# Refining an antibody Fv against a MarR-family regulator

The surface this antibody covers is mostly helical, with hydrophobic and charged patches beside an acidic loop. It belongs to a MarR-family transcriptional regulator from the Terrabacteria group.

Target sequence: MDLFDQQKDIFGKVFLLANKLQIIGDAHLKEHDITIKQWFLITVISHFDDSPMITEVASMMGSSRQNVKQLANKLQDRGFVTIEKDRQDSRILRLKLTTKNEVFWSETAEKDRDFILTLFKGLSIDEITHMYSGINKVLEQIDYIEKN

Starting Fv: VH: QVQLLESGGKLVKPGGSLRLSCAASGFTLINKKLIWIRQAPGKGLEWISYIFGGKVSLIYADSLMGRFTISRDNAKNSLYLQMNSLRTEDTAVYYCARGVHLGFLKTLTNSNKSHWGQGTLVTVSS VL: DIVMTQSPLSLPVTPGEPASISCRSSQSVLDKYGVNYLEWYLQKPGQSPQLLIYLASNRDSGVPDRFSGSGSGTDFTLKISRVEAEDAGVYYCMQTLKEPYTFGGGTKVEIK

Structure prediction before any mutation:
């Protein structure tokens, strides 16, 4: 298989990998009654210092504002997130985590680590390192394409 | 901009009590590791306690046994250290800090940076 | 308690030269997932401590790449590839695997 065939195959397999990860991720989180996409939203919000704007979260997730708002509404119904108006500009919506997240993370931390270790069990250190580097470089190239 | 500002340090007689406050701005306290550390004059750093996830560390150095209590008020965005039965060896600069907390996807954000306050001086002498 | 021992206690360094600081723990700070819970801090004169390295080898945001951390288990090293005047201060290691968290005694780096 030549290099171009490998590039095409990787391109297609990224979509397959994303779909399969959603299936097993949703199963992993089922007992907490949240989906892997809802988990991803909580994870992204938790990495901001302060309550981020929906637009900031959408950019970080590679998702639309509309999709982020739909996920946030479901998480608000479940008590994980509150959607609040900005204090200075009421047209801006901000996402704030609740203390339910702290309970959730404490209950799932070990299981989540075990899930990741299992997922990558068949890879050597070199394979993980090269995969990490390659994915980051492709993401950087995508950012370049979007600006040009 | 992330800031931590300690207050309440003063001169106290041995056996006295004092509550230190730490006001946080530019970040929310939820999902953050919040820490008290002290440094006696001319000495190294000593960890006191931390709070994360509503959980309080109750493991203190023997010299602090049952005398100090950490707490957090999310509504006021503030951290506290209650100090009782103070001794001359408790004389120190007391720092509050946001410690390192690595979320699951650490490379997607810039919020994993540690921050320390400027400290507040507690002097325990007669 | 896990005792953290640093060496040397004092380290005079000529500007532009490398520096190396050792930190040894009385017990392994490596968890069952292969993560080393070891941090390095710098306290510049008259300032609060600042984080340099977390989880043994990761630079905190904004820390220059002349700082590097290495080691595993009980033996850790902080290296400065080319020391600058602003690097003067006291360096501390700290373990965060087991409570009570403990600091090393510090290493004073002087720029000469």

All structures, and all verdicts on whether a change helps binding, come from computation rather than experiment. Numbering is sequential along each chain. Antibody residues are marked heavy or light; the others are the target's. Each round modifies the reference, the best design so far.

## Round 1: heavy T28S/F104L

Heavy T28 shares a backbone hydrogen bond with target D49 and touches D50, while heavy F104 lies against target W39 and I116. The variant is predicted to bind worse. The hydrogen bond survives, but the smaller side chains lose D50 and I116, and either loss could be responsible.

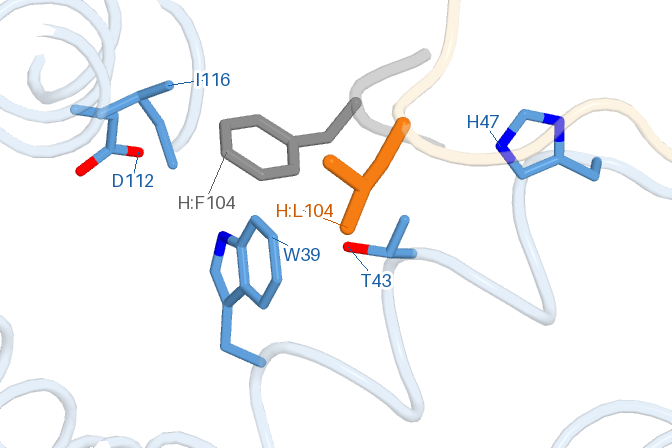
Heavy F104L near target W39 and I116, with the old side chain gray, the new one orange and target residues blue. The close-ups each come from a single predicted structure, whose polar contacts are dashed; the text follows the consensus of the predictions, so the two can differ.

## Round 2: heavy N31G

Heavy N31 hydrogen-bonds to target E102 through its backbone. Predicted binding is about the same with glycine, so the reference stays. The bond persists, suggesting that the asparagine side chain contributes little.

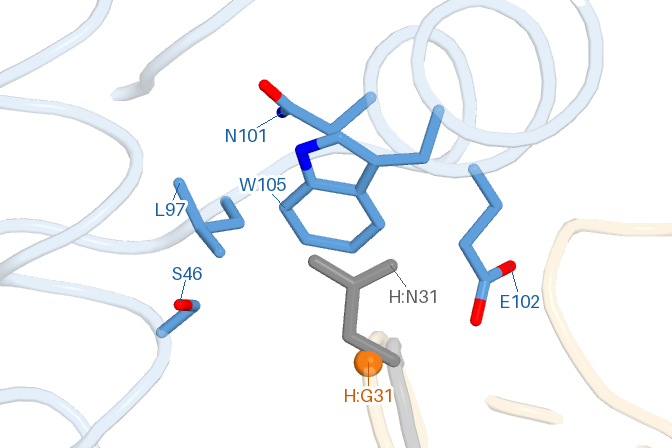
Heavy N31G near target E102 and W105.

## Round 3: heavy N31Y and light Y33R

Heavy N31 is changed along with light Y33, which rests on target R113 and L117 and hydrogen-bonds to D114. This design is predicted to bind far worse, and no reliable bound structure emerges. Tyrosine may crowd the heavy-chain site, or arginine may be repelled by target R113.

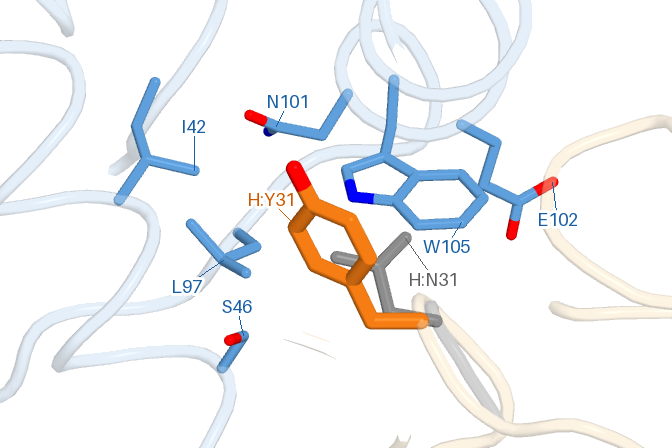
Heavy N31Y near target E102 and W105.

## Round 4: light V35T

Light V35, in CDR-L1, has no consistent contact with the target. With threonine, the Fv is predicted to bind better and becomes the reference. Threonine is similar in size but polar, and it makes no lasting contact either, so the contacts leave the gain unexplained.

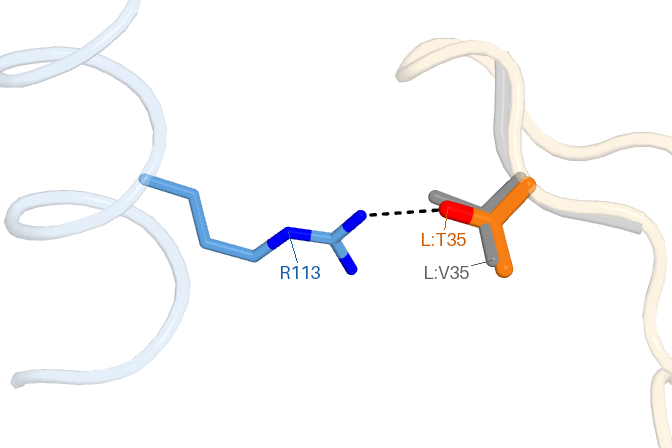
Light V35T with target R113.

## Round 5: heavy I30N/H101Q

Heavy I30 nestles against target L97, T98, T99 and E102, whereas heavy H101 has no regular partner on the target. Predicted binding is far worse, with no dependable placement of the Fv. Losing isoleucine's hydrophobic fit is a plausible cause, though the glutamine may contribute.

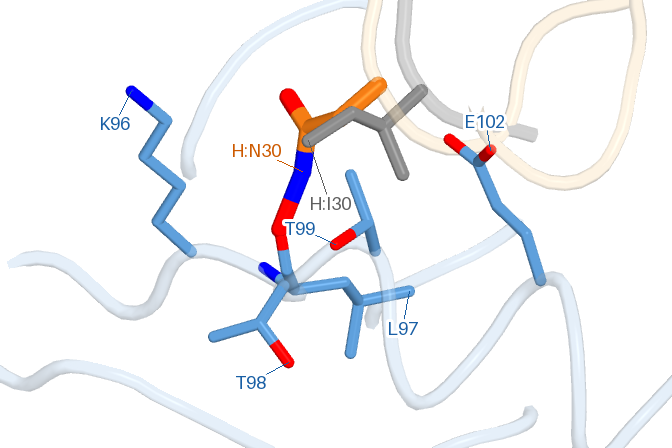
Heavy I30N near target L97, T98, T99 and E102.

## Round 6: heavy I30Y/G54N

The same heavy I30 is replaced together with heavy G54, which only grazes target E102. The pair is predicted to bind far worse, and the bound arrangement is uncertain. Tyrosine may be too bulky for the isoleucine's site, but its effect cannot be separated from the asparagine's.

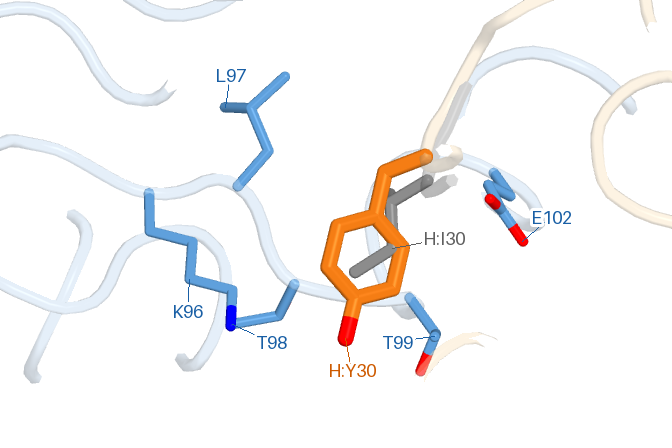
Heavy I30Y near target L97, T98, T99 and E102.

## Round 7: heavy H101N/S111N

In CDR-H3, heavy H101 does not engage the target, and heavy S111 at this point just brushes target H47. The result is predicted to bind better, and both changes enter the reference.

Heavy N101 touches and hydrogen-bonds to target H47, and heavy N111 meets D49. Heavy F104 adds a backbone hydrogen bond to H47, while heavy L108 reaches V44 and H47. The loop seems to settle more closely around the target histidine, though neither change can be credited alone.

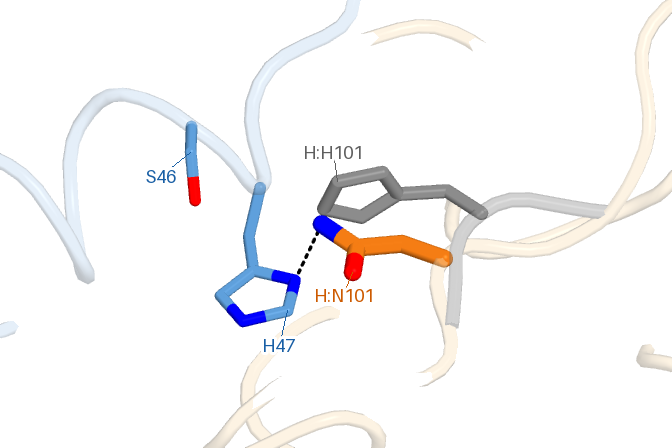
Heavy H101N near target S46 and H47.

## Round 8: heavy G54V/K106R

Heavy G54 makes only glancing contact with target E102, as does heavy K106 with H47. Together the changes are predicted to improve binding, and both are carried forward.

Heavy V54 fits against target E102 and V103, arginine remains peripheral, and heavy L108 loses H47. Valine probably adds useful nonpolar contact where glycine has no side chain, but it is not tested alone.

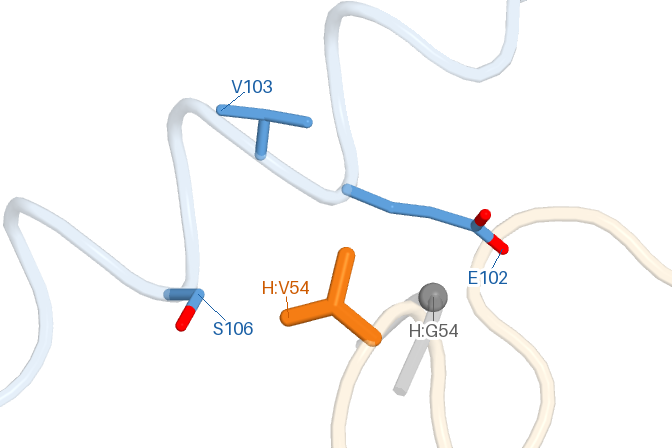
Heavy G54V near target E102, V103 and S106.

## Round 9: heavy L29F/F104P

Heavy L29 sits at the fringe of target E102. Heavy F104 now contacts target W39, D112 and I116, with its backbone bonded to H47. The prediction is for far worse binding, without a trustworthy complex. Proline removes the aromatic ring and constrains the backbone, while the larger phenylalanine could disturb CDR-H1.

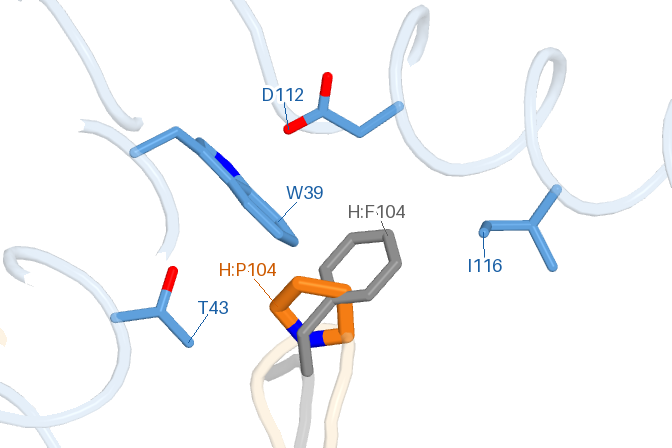
Heavy F104P near target W39, D112 and I116.

## Round 10: heavy R106V and light Y33F

Heavy R106 skims target H47. Light Y33 lies along target R113, D114 and L117, hydrogen-bonding to D114. The variant is predicted to bind worse.

Phenylalanine keeps the ring contacts but lacks the hydroxyl for that bond, a likely cost. Valine stays marginal, though heavy L105 also loses target T43, so the explanation may be shared.

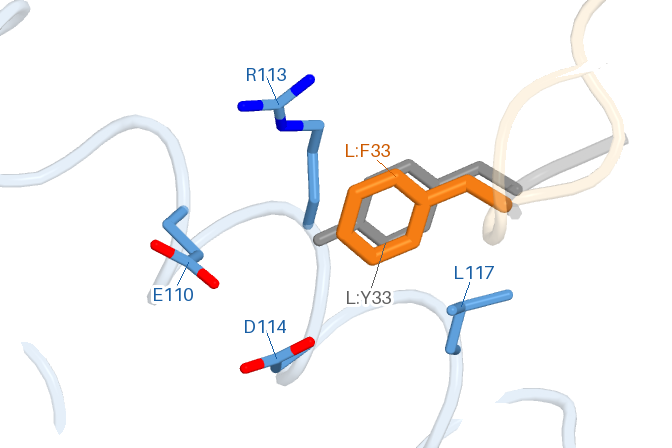
Light Y33F near target R113, D114 and L117.

## Round 11: heavy L105Y and light Y33M

Heavy L105 sits on target F40 and T43 and bonds to H47 through its backbone; light Y33 spans target R113, D114 and L117. Predicted binding turns out far worse.

Heavy Y105 extends to target W39 and H47, but light M33 retains only R113, and heavy N101 loses its hydrogen bond to H47. The bigger ring may displace CDR-H3 while methionine gives up the light chain's hold.

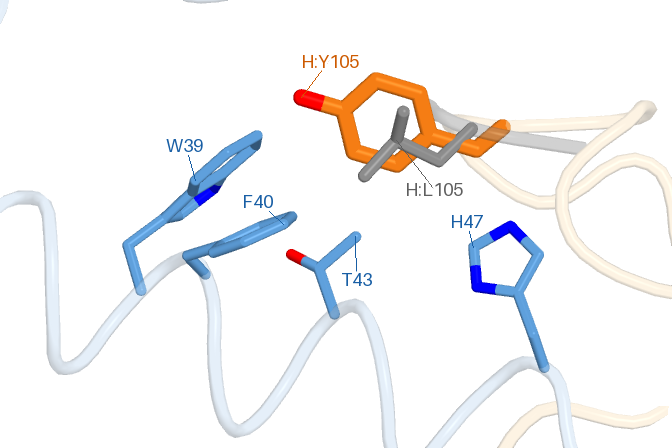
Heavy L105Y near target W39, F40, T43 and H47.

## Round 12: heavy F27Y/F104V

Heavy F27 leans on target D49, and heavy F104 bridges target W39, D112 and I116. This combination is predicted to bind far worse.

Tyrosine keeps D49, whereas valine holds only W39 and the backbone bond to H47, probably for lack of reach. Heavy I30 and V54 also lose some contact.

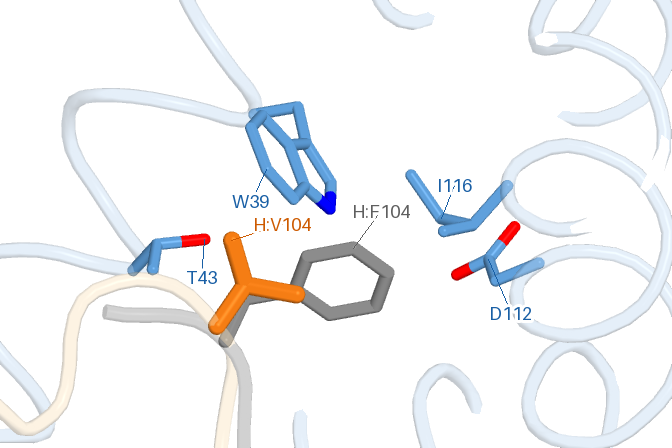
Heavy F104V near target W39, D112 and I116.

## Round 13: heavy F27K

Heavy F27, the ring beside target D49, alone becomes lysine. The Fv is predicted to bind worse, even though lysine forms a salt bridge with D49.

Meanwhile heavy V2 loses target D49, heavy I30 loses L97, and heavy V54 loses E102. A hydrophobic side chain here may help position CDR-H1 in a way that a charged one cannot.

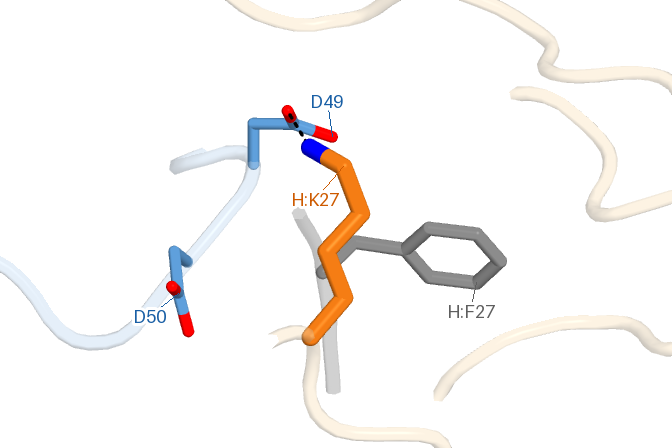
Heavy F27K near target D49 and D50.

## Round 14: heavy F27L

Leucine now takes the place of heavy F27 against target D49. Predicted binding is essentially unchanged, and phenylalanine stays in the reference. Leucine keeps the contact, suggesting that hydrophobic bulk suffices without an aromatic ring.

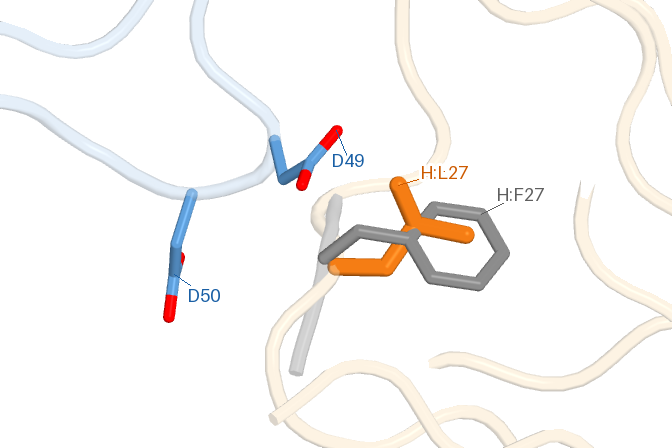
Heavy F27L near target D49 and D50.

## Round 15: heavy G26H

Heavy G26 lies at the edge of target D49 and D50. The variant is predicted to bind about as well as the reference and is not adopted. Histidine is just as peripheral, so there appears to be room here but little to gain.

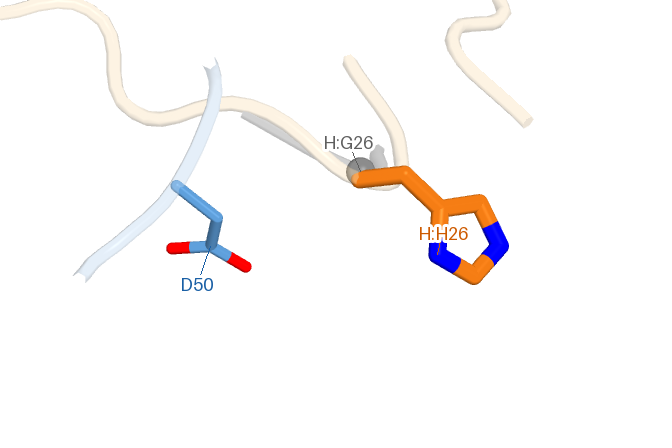
Heavy G26H near target D50.

## Round 16: heavy T28K/F104V

Heavy T28 supplies a backbone hydrogen bond to target D49, while heavy F104 covers target W39, D112 and I116. With both replaced, the Fv is predicted to bind far worse.

Lysine preserves the bond and touches D50, but valine again falls short of D112 and I116. Every design lacking heavy F104 fares worse, which points to a need for its large ring, although each carries a second change.

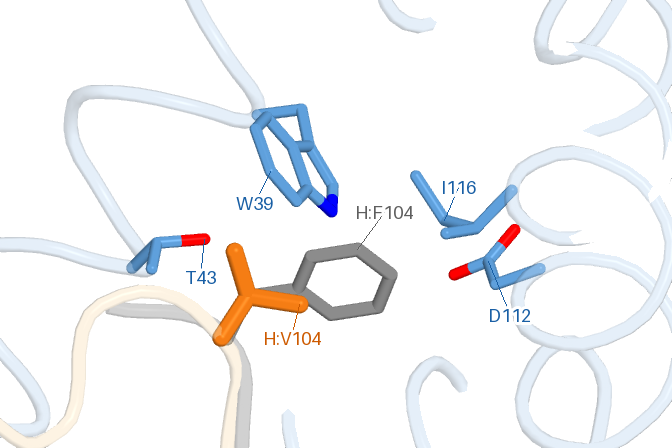
Heavy F104V near target W39, T43, D112 and I116.

## Round 17: heavy N101S/L108V

Heavy N101 hydrogen-bonds to target H47, and heavy L108 contacts target V44 and M60. Far worse binding is predicted for this pair. Neither replacement keeps a stable contact, probably because both are too short. Light K32 also loses its salt bridge to target E110.

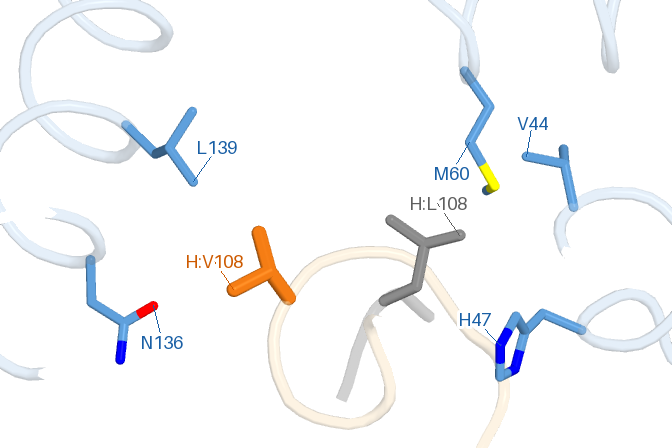
Heavy L108V near target V44, H47 and M60.

## The resulting design

The best design is the reference from round 8, carrying light V35T and heavy G54V/H101N/K106R/S111N. It is predicted to bind far better than the starting Fv, with a confidently modelled interface.

Final Fv: VH: QVQLLESGGKLVKPGGSLRLSCAASGFTLINKKLIWIRQAPGKGLEWISYIFGVKVSLIYADSLMGRFTISRDNAKNSLYLQMNSLRTEDTAVYYCARGVNLGFLRTLTNNNKSHWGQGTLVTVSS VL: DIVMTQSPLSLPVTPGEPASISCRSSQSVLDKYGTNYLEWYLQKPGQSPQLLIYLASNRDSGVPDRFSGSGSGTDFTLKISRVEAEDAGVYYCMQTLKEPYTFGGGTKVEIK

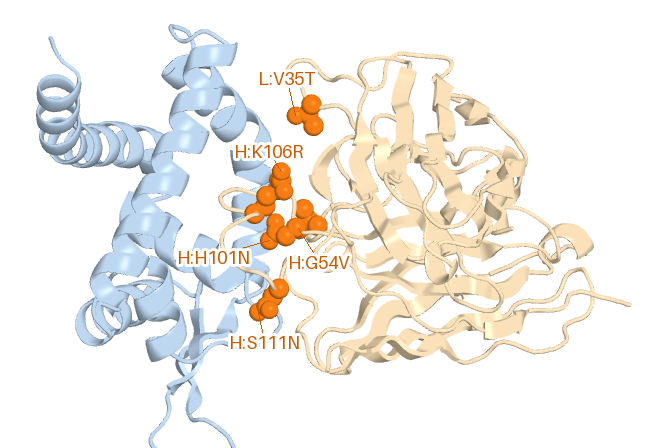
The final complex, with the target pale blue, the Fv pale orange and the changed side chains as orange spheres.

## What the predictions favor on this target

On the hydrophobic helical patch, the predictions favor phenylalanine at heavy 104 against target W39 and I116, and leucines at heavy 105 and 108 against target F40, T43, V44 and M60. Target H47 takes hydrogen bonds from the CDR-H3 backbone and from asparagine at heavy 101.

Around target L97 to V103, they favor branched nonpolar side chains: isoleucine at heavy 30 and valine at heavy 54. Light 33 appears to need tyrosine, with a ring for target R113 and L117 and a hydroxyl for D114. Most of these preferences are inferred from paired changes. Single changes support threonine at light 35, and phenylalanine or leucine at heavy 27.

The favored design also keeps salt bridges from heavy R72 to target E102, heavy R98 to D49, and light K32 to E110. The predictions argue against shortening the CDR-H3 side chains that meet the target, enlarging heavy 30 or 105, or trading the hydrophobic residue at heavy 27 for a positive charge.